The surface this binder covers is made mostly of helices and loops, with aromatic and aliphatic side chains set among polar ones. It belongs to a nitrogen fixation protein from Saprospirales, and the sequence may represent just one domain.

Target sequence: MDNKKMCPSAPLKKGYSVFGKFIDGKLEYYDEIITIDSEMLDTVKRENVRTTMPCVSKGCGNWSGDKCTVPDQMNFFLTPIEDESQFENCPLRKSCRWFFQDGIKACGICPLIETKLFGT

The binder is a nanobody, a single antibody domain whose variable loops are called CDR1, CDR2 and CDR3.

Starting sequence: EVQLQASGGGFVQPGGSLRLSCAASGATSSNYAMGWFRQAPGKEREFVSAIRSGDGDSHYYADSVKGRFTISRDNSKNTVYLQMNSLRAEDTATYYCAWRDKRKPSYSSFYWGQGTQVTVSS

Computed backbone of the complex, before any changes:
């Protein structure tokens, strides 16, 4: 049954949402998830925000078996942040596909992923 | 600064094989990850395979390519290869190589090549 999950790496597209922004190379979370509108598209660059959309599950190229494989891929390719204080205020966490699968440790890769890596 | 040149793409029928190469220049770190991503028109870029230096022979493959693709490297040439066997139409994409210094934050030390086109069509 269940819980509809959100992908924390979506295109910058009207109708999707943002949940954080990069300031001086560090991810800062918004207090809440914010829907992308036309004004935001005119003023925000893809690489400066973290975006979200509903997880599509099968149909996503990163989906395999019964899970999203991005956390596994990125734990191999990246060196995740272990200091949990750097990502404790994420407004997406309770619905996040990556958090659902791997818990708080998945949040250690999210600040390190440039938006261009998975969407542009 | 690291510069990457990807090559070896082309047209092939289903079941065929291709070998991609990615040559890196300017990479002086001995502690890096290097790998392949691909992007089909209208889709987001997706991970294919990566190899880590400093671990000796550590490799990782996306489930969609396991058993069909093999990543390898030649440190004397600073080059990574992707042998692609049993190719399928869904493997059609532009293939990009990427390089990252494992000791630095990913978003400040992550480099892309220009990409090479792979087309699998009957």
């Amino acid at each position: 049954m269940d819980n509809k999950k959100m992908c924390p790496s979506a295109p910058l597209k009207k109708g999707y949402s943002v949940f954080g922004k990069f300031i001086d190379g560090k991810l800062e979370y918004y207090d809440e998830i914010i829907t992308i509108d036309s004004e935001m598209l005119d003023t925000v660059k893809r690489e400066n925000v973290r975006t979200t959309m509903p997880c599509v599950s099968k149909g996503c190229g990163n989906w395999s078996g019964d899970k999203c494989t991005v956390p596994d891929q990125m734990n191999f390719f990246l060196t995740p942040i272990e200091d949990e204080s750097q990502f404790e205020n994420c407004p997406l966490r309770k619905s996040c596909r990556w958090f659902f699968q791997d818990g708080i440790k998945a949040c250690g890769i999210c600040p390190l992923i440039e938006t261009k890596l998975f969407g542009t | 600064e690291v510069q990457l040149q990807a090559s070896g793409g082309g047209f092939v029928q289903p079941g065929g094989s291709l070998r991609l190469s990615c040559a890196a220049s300017g990479a002086t770190s001995s502690n890096y990850a290097m790998g392949w991503f691909r992007q089909a028109p209208g889709k987001e870029r997706e991970f294919v395979s990566a190899i880590r230096s400093g671990d000796g022979d550590s490799h990782y493959y996306a489930d969609s390519v396991k058993g069909r693709f093999t990543i390898s490297r030649d440190n004397s040439k600073n080059t990574v290869y992707l042998q692609m066997n049993s190719l399928r139409a869904e493997d059609t994409a532009t293939y990009y190589c990427a390089w990252r210094d494992k000791r630095k934050p990913s978003y400040s030390s992550f480099y892309w090549g220009q990409g090479t086109q792979v087309t699998v069509s009957s």

Residues are numbered sequentially along each chain, without an antibody numbering scheme. All structures and binding outcomes here are computed predictions, not measurements. Each design makes one mutation in the baseline, the best binder so far.

## Design 1: Ser58Arg

Q: How does Ser58Arg, in CDR2, change predicted affinity for the target?

A: It probably leaves it unchanged. Both serine and arginine rest against the target's Phe76, so the extra length and charge appear to add little. The binder's Arg45 also picks up a contact with target Leu117, but the baseline stays.

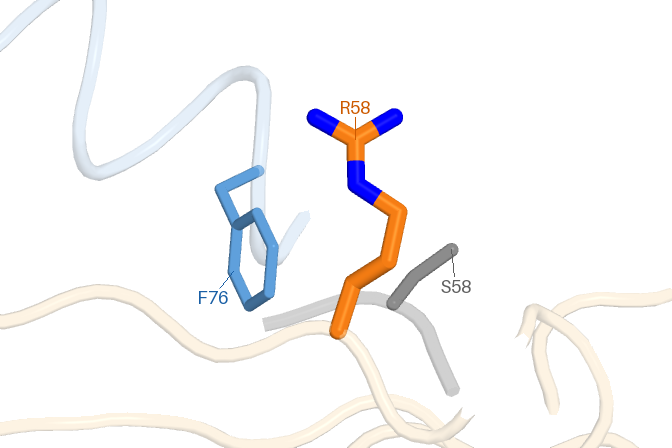
Ser58Arg beside target Phe76, with the old side chain gray, the new one orange and target residues blue. Here and below, any dashes link polar atoms that lie close in one sampled model; the text follows the consensus of the predictions, so the two can differ.

## Design 2: Ala50Asp

Q: What is the call on Ala50Asp, in CDR2: keep, cut or indifferent?

A: Cut; predicted binding worsens sharply. Alanine sits against the target's Phe76 and Phe77, whereas the aspartate variant has no reliable placement. Burying a larger, charged group against these nonpolar rings is probably costly.

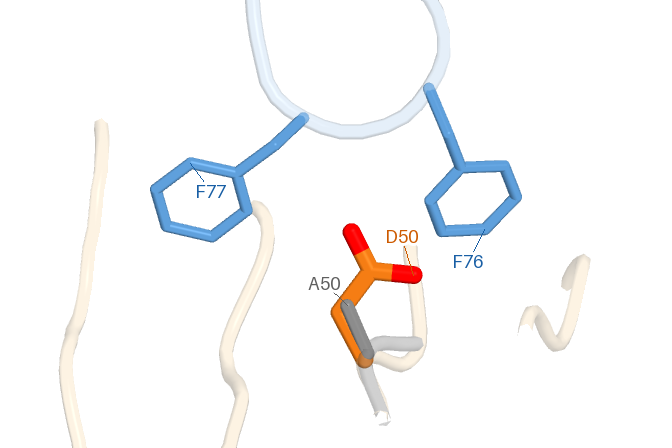
Ala50Asp laid onto the earlier design's pose, with target Phe76 and Phe77.

## Design 3: Ala50Val

Q: Would the Ala50Val variant be expected to bind less well than the baseline?

A: Yes, less well. Valine is nonpolar and should suit the target's Phe76 and Phe77, yet the complex again cannot be modelled with confidence. This suggests that space is limiting, so alanine stays.

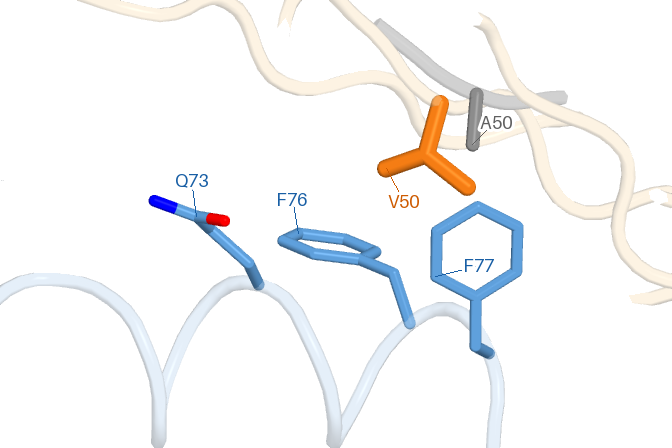
Ala50Val with target Gln73, Phe76 and Phe77.

## Design 4: Ala98Tyr

Q: What does Ala98Tyr, at the start of CDR3, do to predicted affinity?

A: It probably lowers it greatly. Alanine only grazes the target's Phe77, which might look like a gap to fill. With tyrosine, however, no dependable binding arrangement emerges, perhaps because the ring is too large. Alanine is retained.

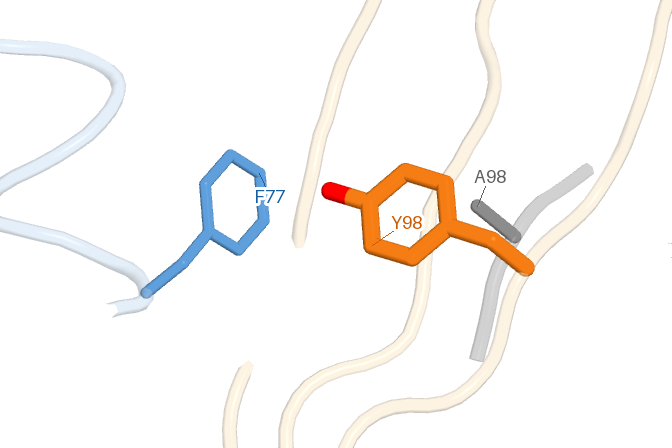
Ala98Tyr near target Phe77.

## Design 5: Tyr107Arg

Q: Keep, cut or indifferent for Tyr107Arg, in CDR3?

A: Keep; predicted binding improves. Tyrosine lies against the target's Leu112 and Glu114. Arginine contacts target Phe22, Leu112 and Ile113, hydrogen-bonds to the backbone of Glu47 and forms a salt bridge with Glu114. Its long stem and charged tip seem to suit this mixed patch.

Elsewhere, binder Arg100 trades its hydrogen bonds to target Phe77 and Thr79 for one to the backbone of Leu112. Binder Lys102 gains a backbone-to-backbone bond with target Thr79, and binder Phe47 meets target Phe77. This design becomes the baseline.

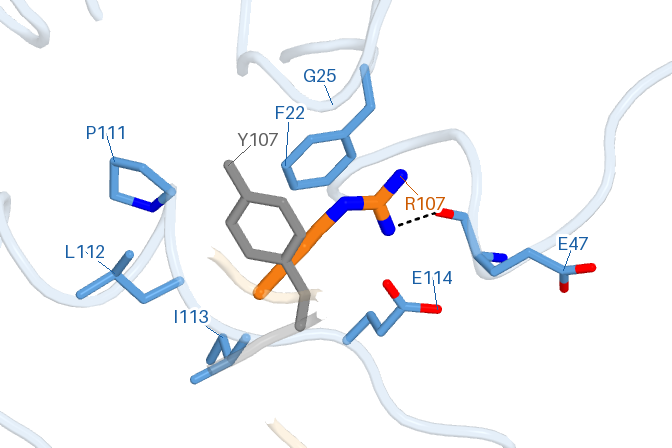
Tyr107Arg with target Phe22, Glu47, Leu112, Ile113 and Glu114.

## Design 6: Ser106Tyr

Q: Would Ser106Tyr, in CDR3, weaken predicted binding relative to the baseline?

A: Yes, it would. Serine brushes the target's Leu112, and tyrosine finds no lasting contact. Binder Arg100 also loses its hydrogen bond to target Leu112, and binder Lys102 its bonds to target Thr79. The bulky ring may disturb the loop, so serine stays.

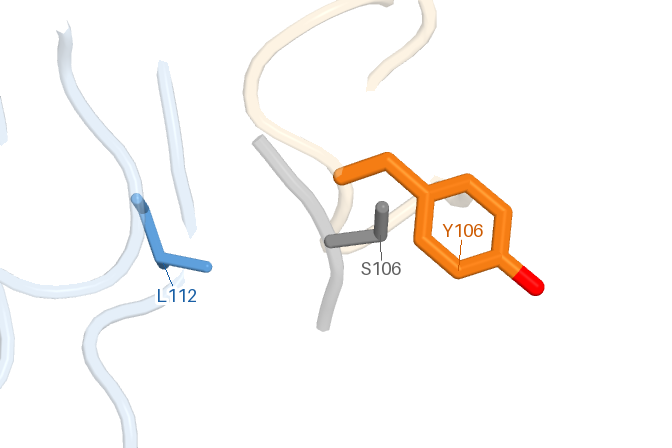
Ser106Tyr near target Leu112.

## Design 7: Arg52Ile

Q: How does Arg52Ile, in CDR2, affect predicted affinity?

A: It probably causes a large drop. Arginine lies against the target's Phe76, while the isoleucine variant cannot be positioned convincingly. A shorter, purely nonpolar side chain seems a poor substitute for arginine's reach and polar tip, and arginine remains.

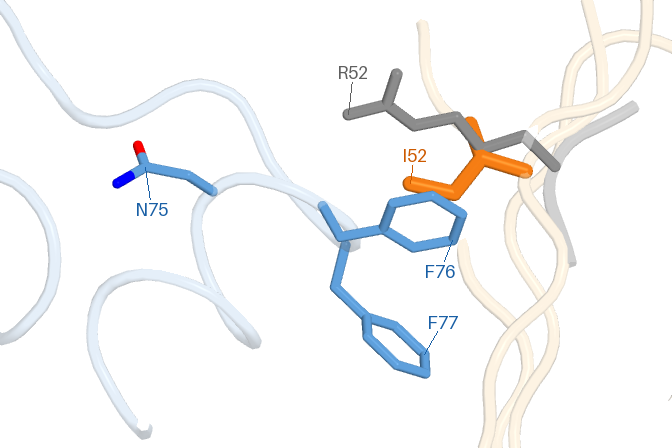
Arg52Ile laid onto the earlier design's pose, with target Asn75, Phe76 and Phe77.

## Design 8: Ser58Asn

Q: Is Ser58Asn one to keep, one to cut, or indifferent?

A: Indifferent; predicted binding is about flat. In this baseline serine only skims the target's Phe76, and asparagine does the same, as expected of a peripheral position. The salt bridge between binder Arg107 and target Glu114 disappears at no evident cost. The baseline is unchanged.

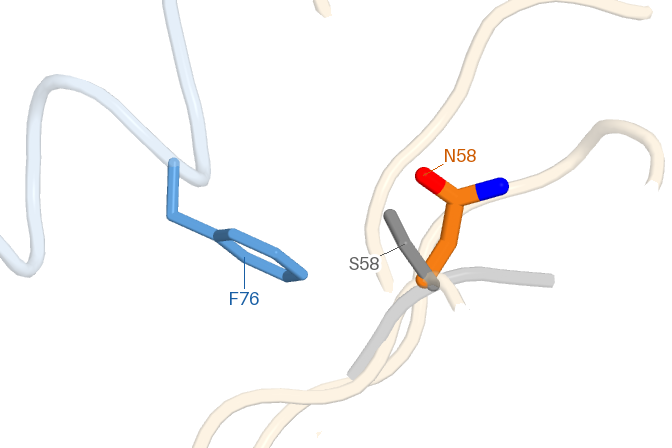
Ser58Asn beside target Phe76.

## Design 9: Ala50Tyr

Q: Would the Ala50Tyr variant be expected to bind less well than the baseline?

A: Yes, far less well. Tyrosine could in principle stack with the target's Phe76 and Phe77, but alanine's contacts give way to an uncertain complex. Charged, branched and aromatic replacements all fare worse here, pointing to a tight space. Alanine stays.

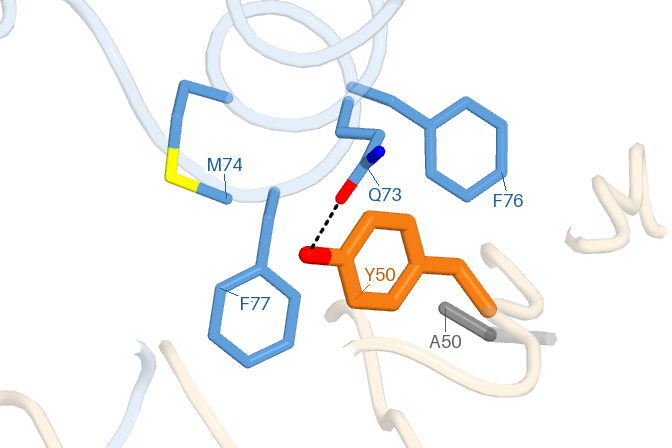
Ala50Tyr with target Gln73, Met74, Phe76 and Phe77.

## Design 10: Ala33Lys

Q: How does Ala33Lys, in CDR1, change predicted affinity?

A: It probably lowers it greatly. Alanine fits against the target's Phe77, and lysine leaves the binder without a trustworthy placement. Length, charge or both may be responsible; this mutation cannot separate them. It is not carried forward.

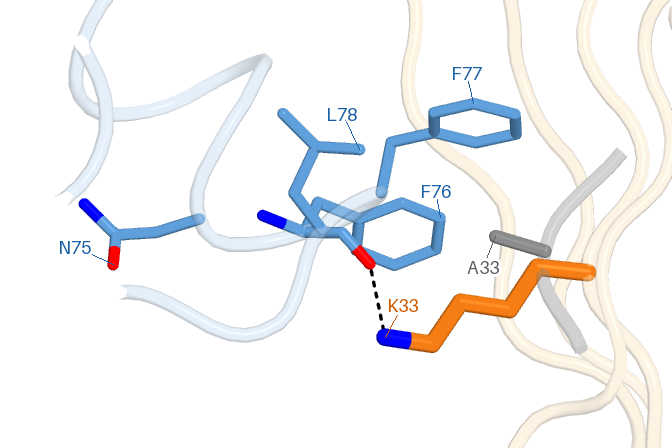
Ala33Lys with target Asn75, Phe76, Phe77 and Leu78.

## Design 11: Arg107Leu

Q: What is the call on Arg107Leu: keep, cut or indifferent?

A: Cut; predicted binding falls steeply. Leucine still touches the target's Phe22 and Leu112, but gives up Ile113, the Glu47 hydrogen bond and the Glu114 salt bridge. Binder Arg100 loses its bond to target Leu112, and binder Lys102 its backbone-to-backbone bond with target Thr79. Nonpolar contact alone appears insufficient.

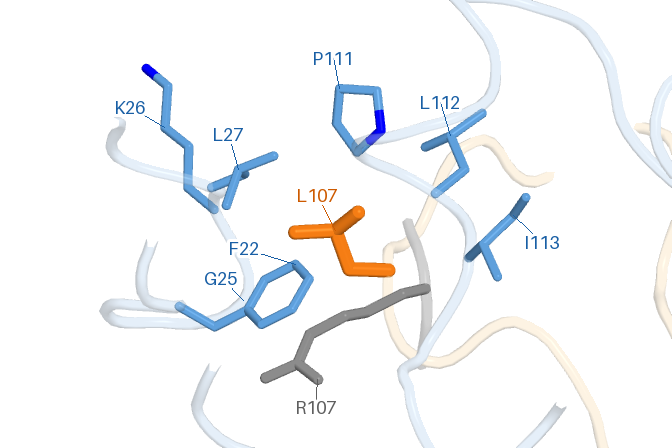
Arg107Leu with target Phe22, Leu112 and Ile113.

## Design 12: Arg107Phe

Q: Would Arg107Phe weaken predicted binding relative to the baseline?

A: Yes, by a wide margin. The ring leaves arginine's partners and meets target Gly25, Lys26, Ile81 and Gln86 instead. Some new packing appears elsewhere, but the same Arg100 and Lys102 bonds are lost from the binder as with leucine, along with Arg100's contact with target Phe77. Arginine seems to help hold CDR3 in place, and it stays.

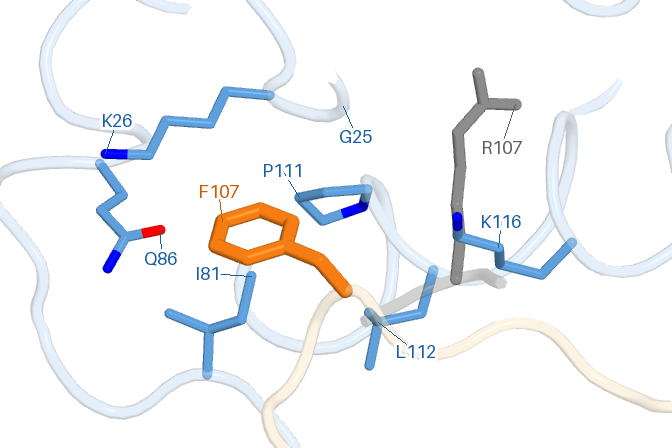
Arg107Phe with target Gly25, Lys26, Ile81 and Gln86.

## Design 13: Lys102Arg

Q: What does Lys102Arg, in CDR3, do to predicted affinity?

A: It probably raises it. Lysine hydrogen-bonds to the target's Thr79 through its own backbone. Arginine retains part of that link, while also lying against target Phe77 and hydrogen-bonding to the backbone of Phe76. The charge is the same, so the gain plausibly comes from arginine's longer reach and flat, bond-donating tip. Although binder Arg107 loses its salt bridge with target Glu114, this design becomes the baseline.

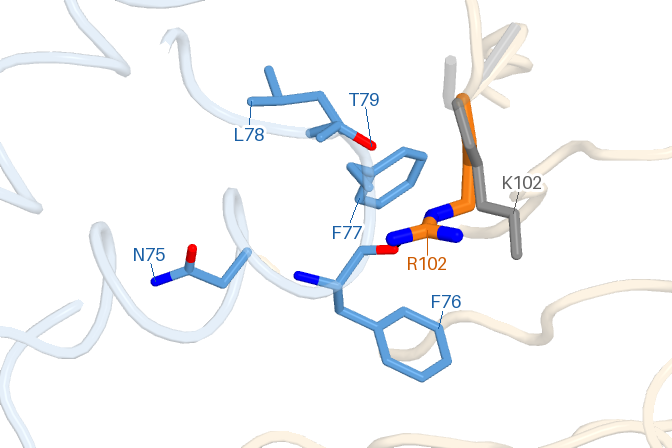
Lys102Arg with target Phe76, Phe77 and Thr79.

## Design 14: Ser106Tyr

Q: With Arg102 now in the binder, is Ser106Tyr keep, cut or indifferent?

A: Cut; predicted binding worsens greatly. Tyrosine, like serine, makes only glancing contact with the target's Leu112. Binder Arg107 regains its salt bridge with target Glu114 but loses Ile113, and binder Arg102 comes away from target Phe77. Again the ring seems to unsettle its neighbors.

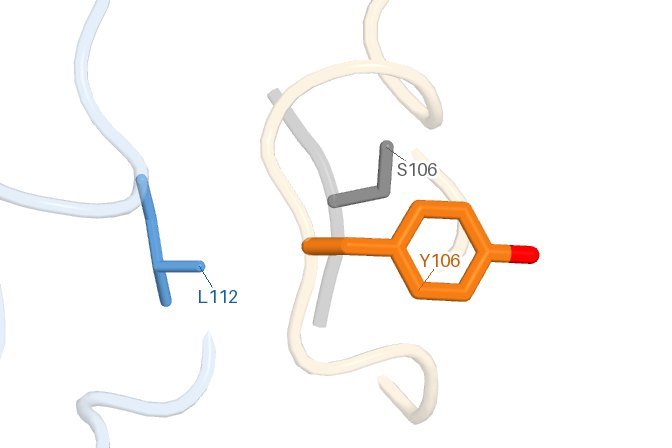
Ser106Tyr near target Leu112.

## Design 15: Arg102Leu

Q: Would the Arg102Leu variant be expected to bind less well than the baseline?

A: Yes, much less well. Leucine just brushes the target's Phe77 and Leu78, and the hydrogen bonds to Phe76 and Thr79 vanish. Binder Arg107 loses target Ile113, and framework residues Arg45 and Phe47 lose their backbone bonds to target Asn62. The whole binder may sit less securely, so arginine stays.

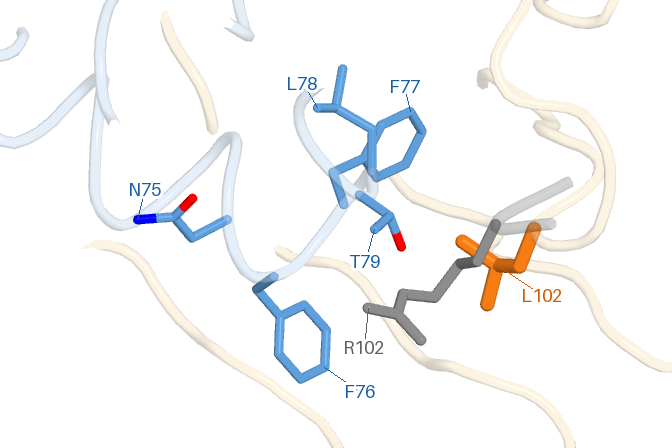
Arg102Leu with target Phe76, Phe77, Leu78 and Thr79.

## Design 16: Arg52Tyr

Q: How does Arg52Tyr change predicted affinity?

A: It probably lowers it sharply. In this baseline arginine rests on the target's Phe76 and hydrogen-bonds to the backbone of Asn75 and Phe76. The tyrosine variant yields no credible binding arrangement. Like isoleucine, it probably cannot combine that packing with those bonds, and arginine is retained.

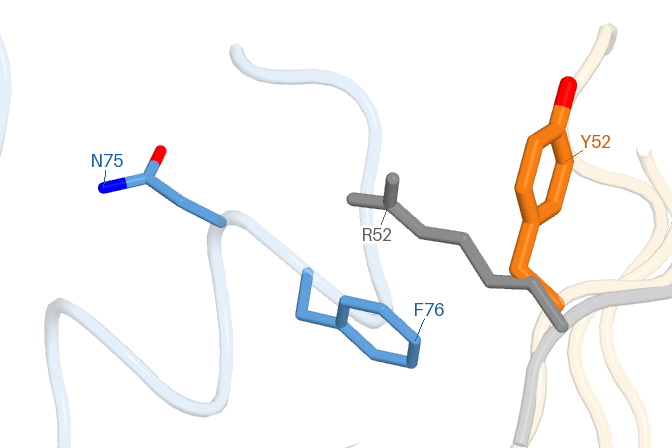
Arg52Tyr laid beside target Asn75 and Phe76.

## What the target favors

The best design is the one from Design 13, carrying Tyr107Arg and Lys102Arg. It is predicted to bind far better than the starting nanobody, though its modelled interface is only moderately confident.

Best sequence: EVQLQASGGGFVQPGGSLRLSCAASGATSSNYAMGWFRQAPGKEREFVSAIRSGDGDSHYYADSVKGRFTISRDNSKNTVYLQMNSLRAEDTATYYCAWRDRRKPSRSSFYWGQGTQVTVSS

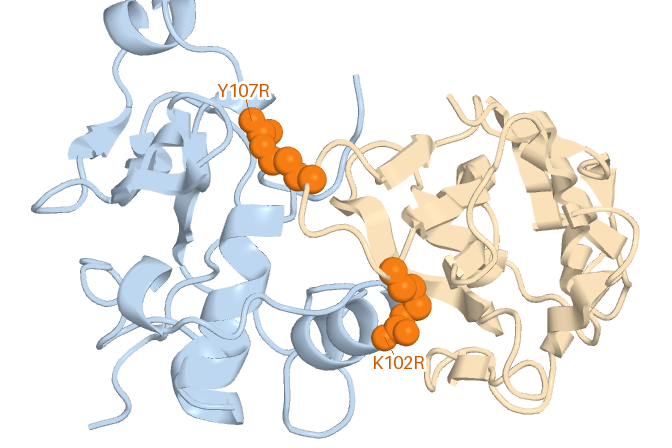
The whole final complex, with the target pale blue, the binder pale orange and the side chains that differ from the start as orange spheres.

The interface centers on the target's Phe76 and Phe77. Against these rings, the predictions favor alanine at binder positions 33, 50 and 98, where every larger replacement tried does worse. Binder Phe37, Phe47, Tyr60, Arg100 and Phe110 also contact this pair, although mutations do not test them.

The predictions favor arginine at binder positions 52, 102 and 107, where it combines packing with hydrogen bonds to the target's backbone. Arg52 and Arg102 reach the stretch from target Asn75 to Thr79, while Arg107 links target Glu47 with Phe22, Leu112 and Ile113. The salt bridge to target Glu114 appears dispensable.

Binder position 58 tolerates serine, asparagine or arginine. The predictions argue against tyrosine at 106, against added bulk at the three alanines, and against trading the arginines at 52, 102 and 107 for aliphatic or aromatic side chains like those tried.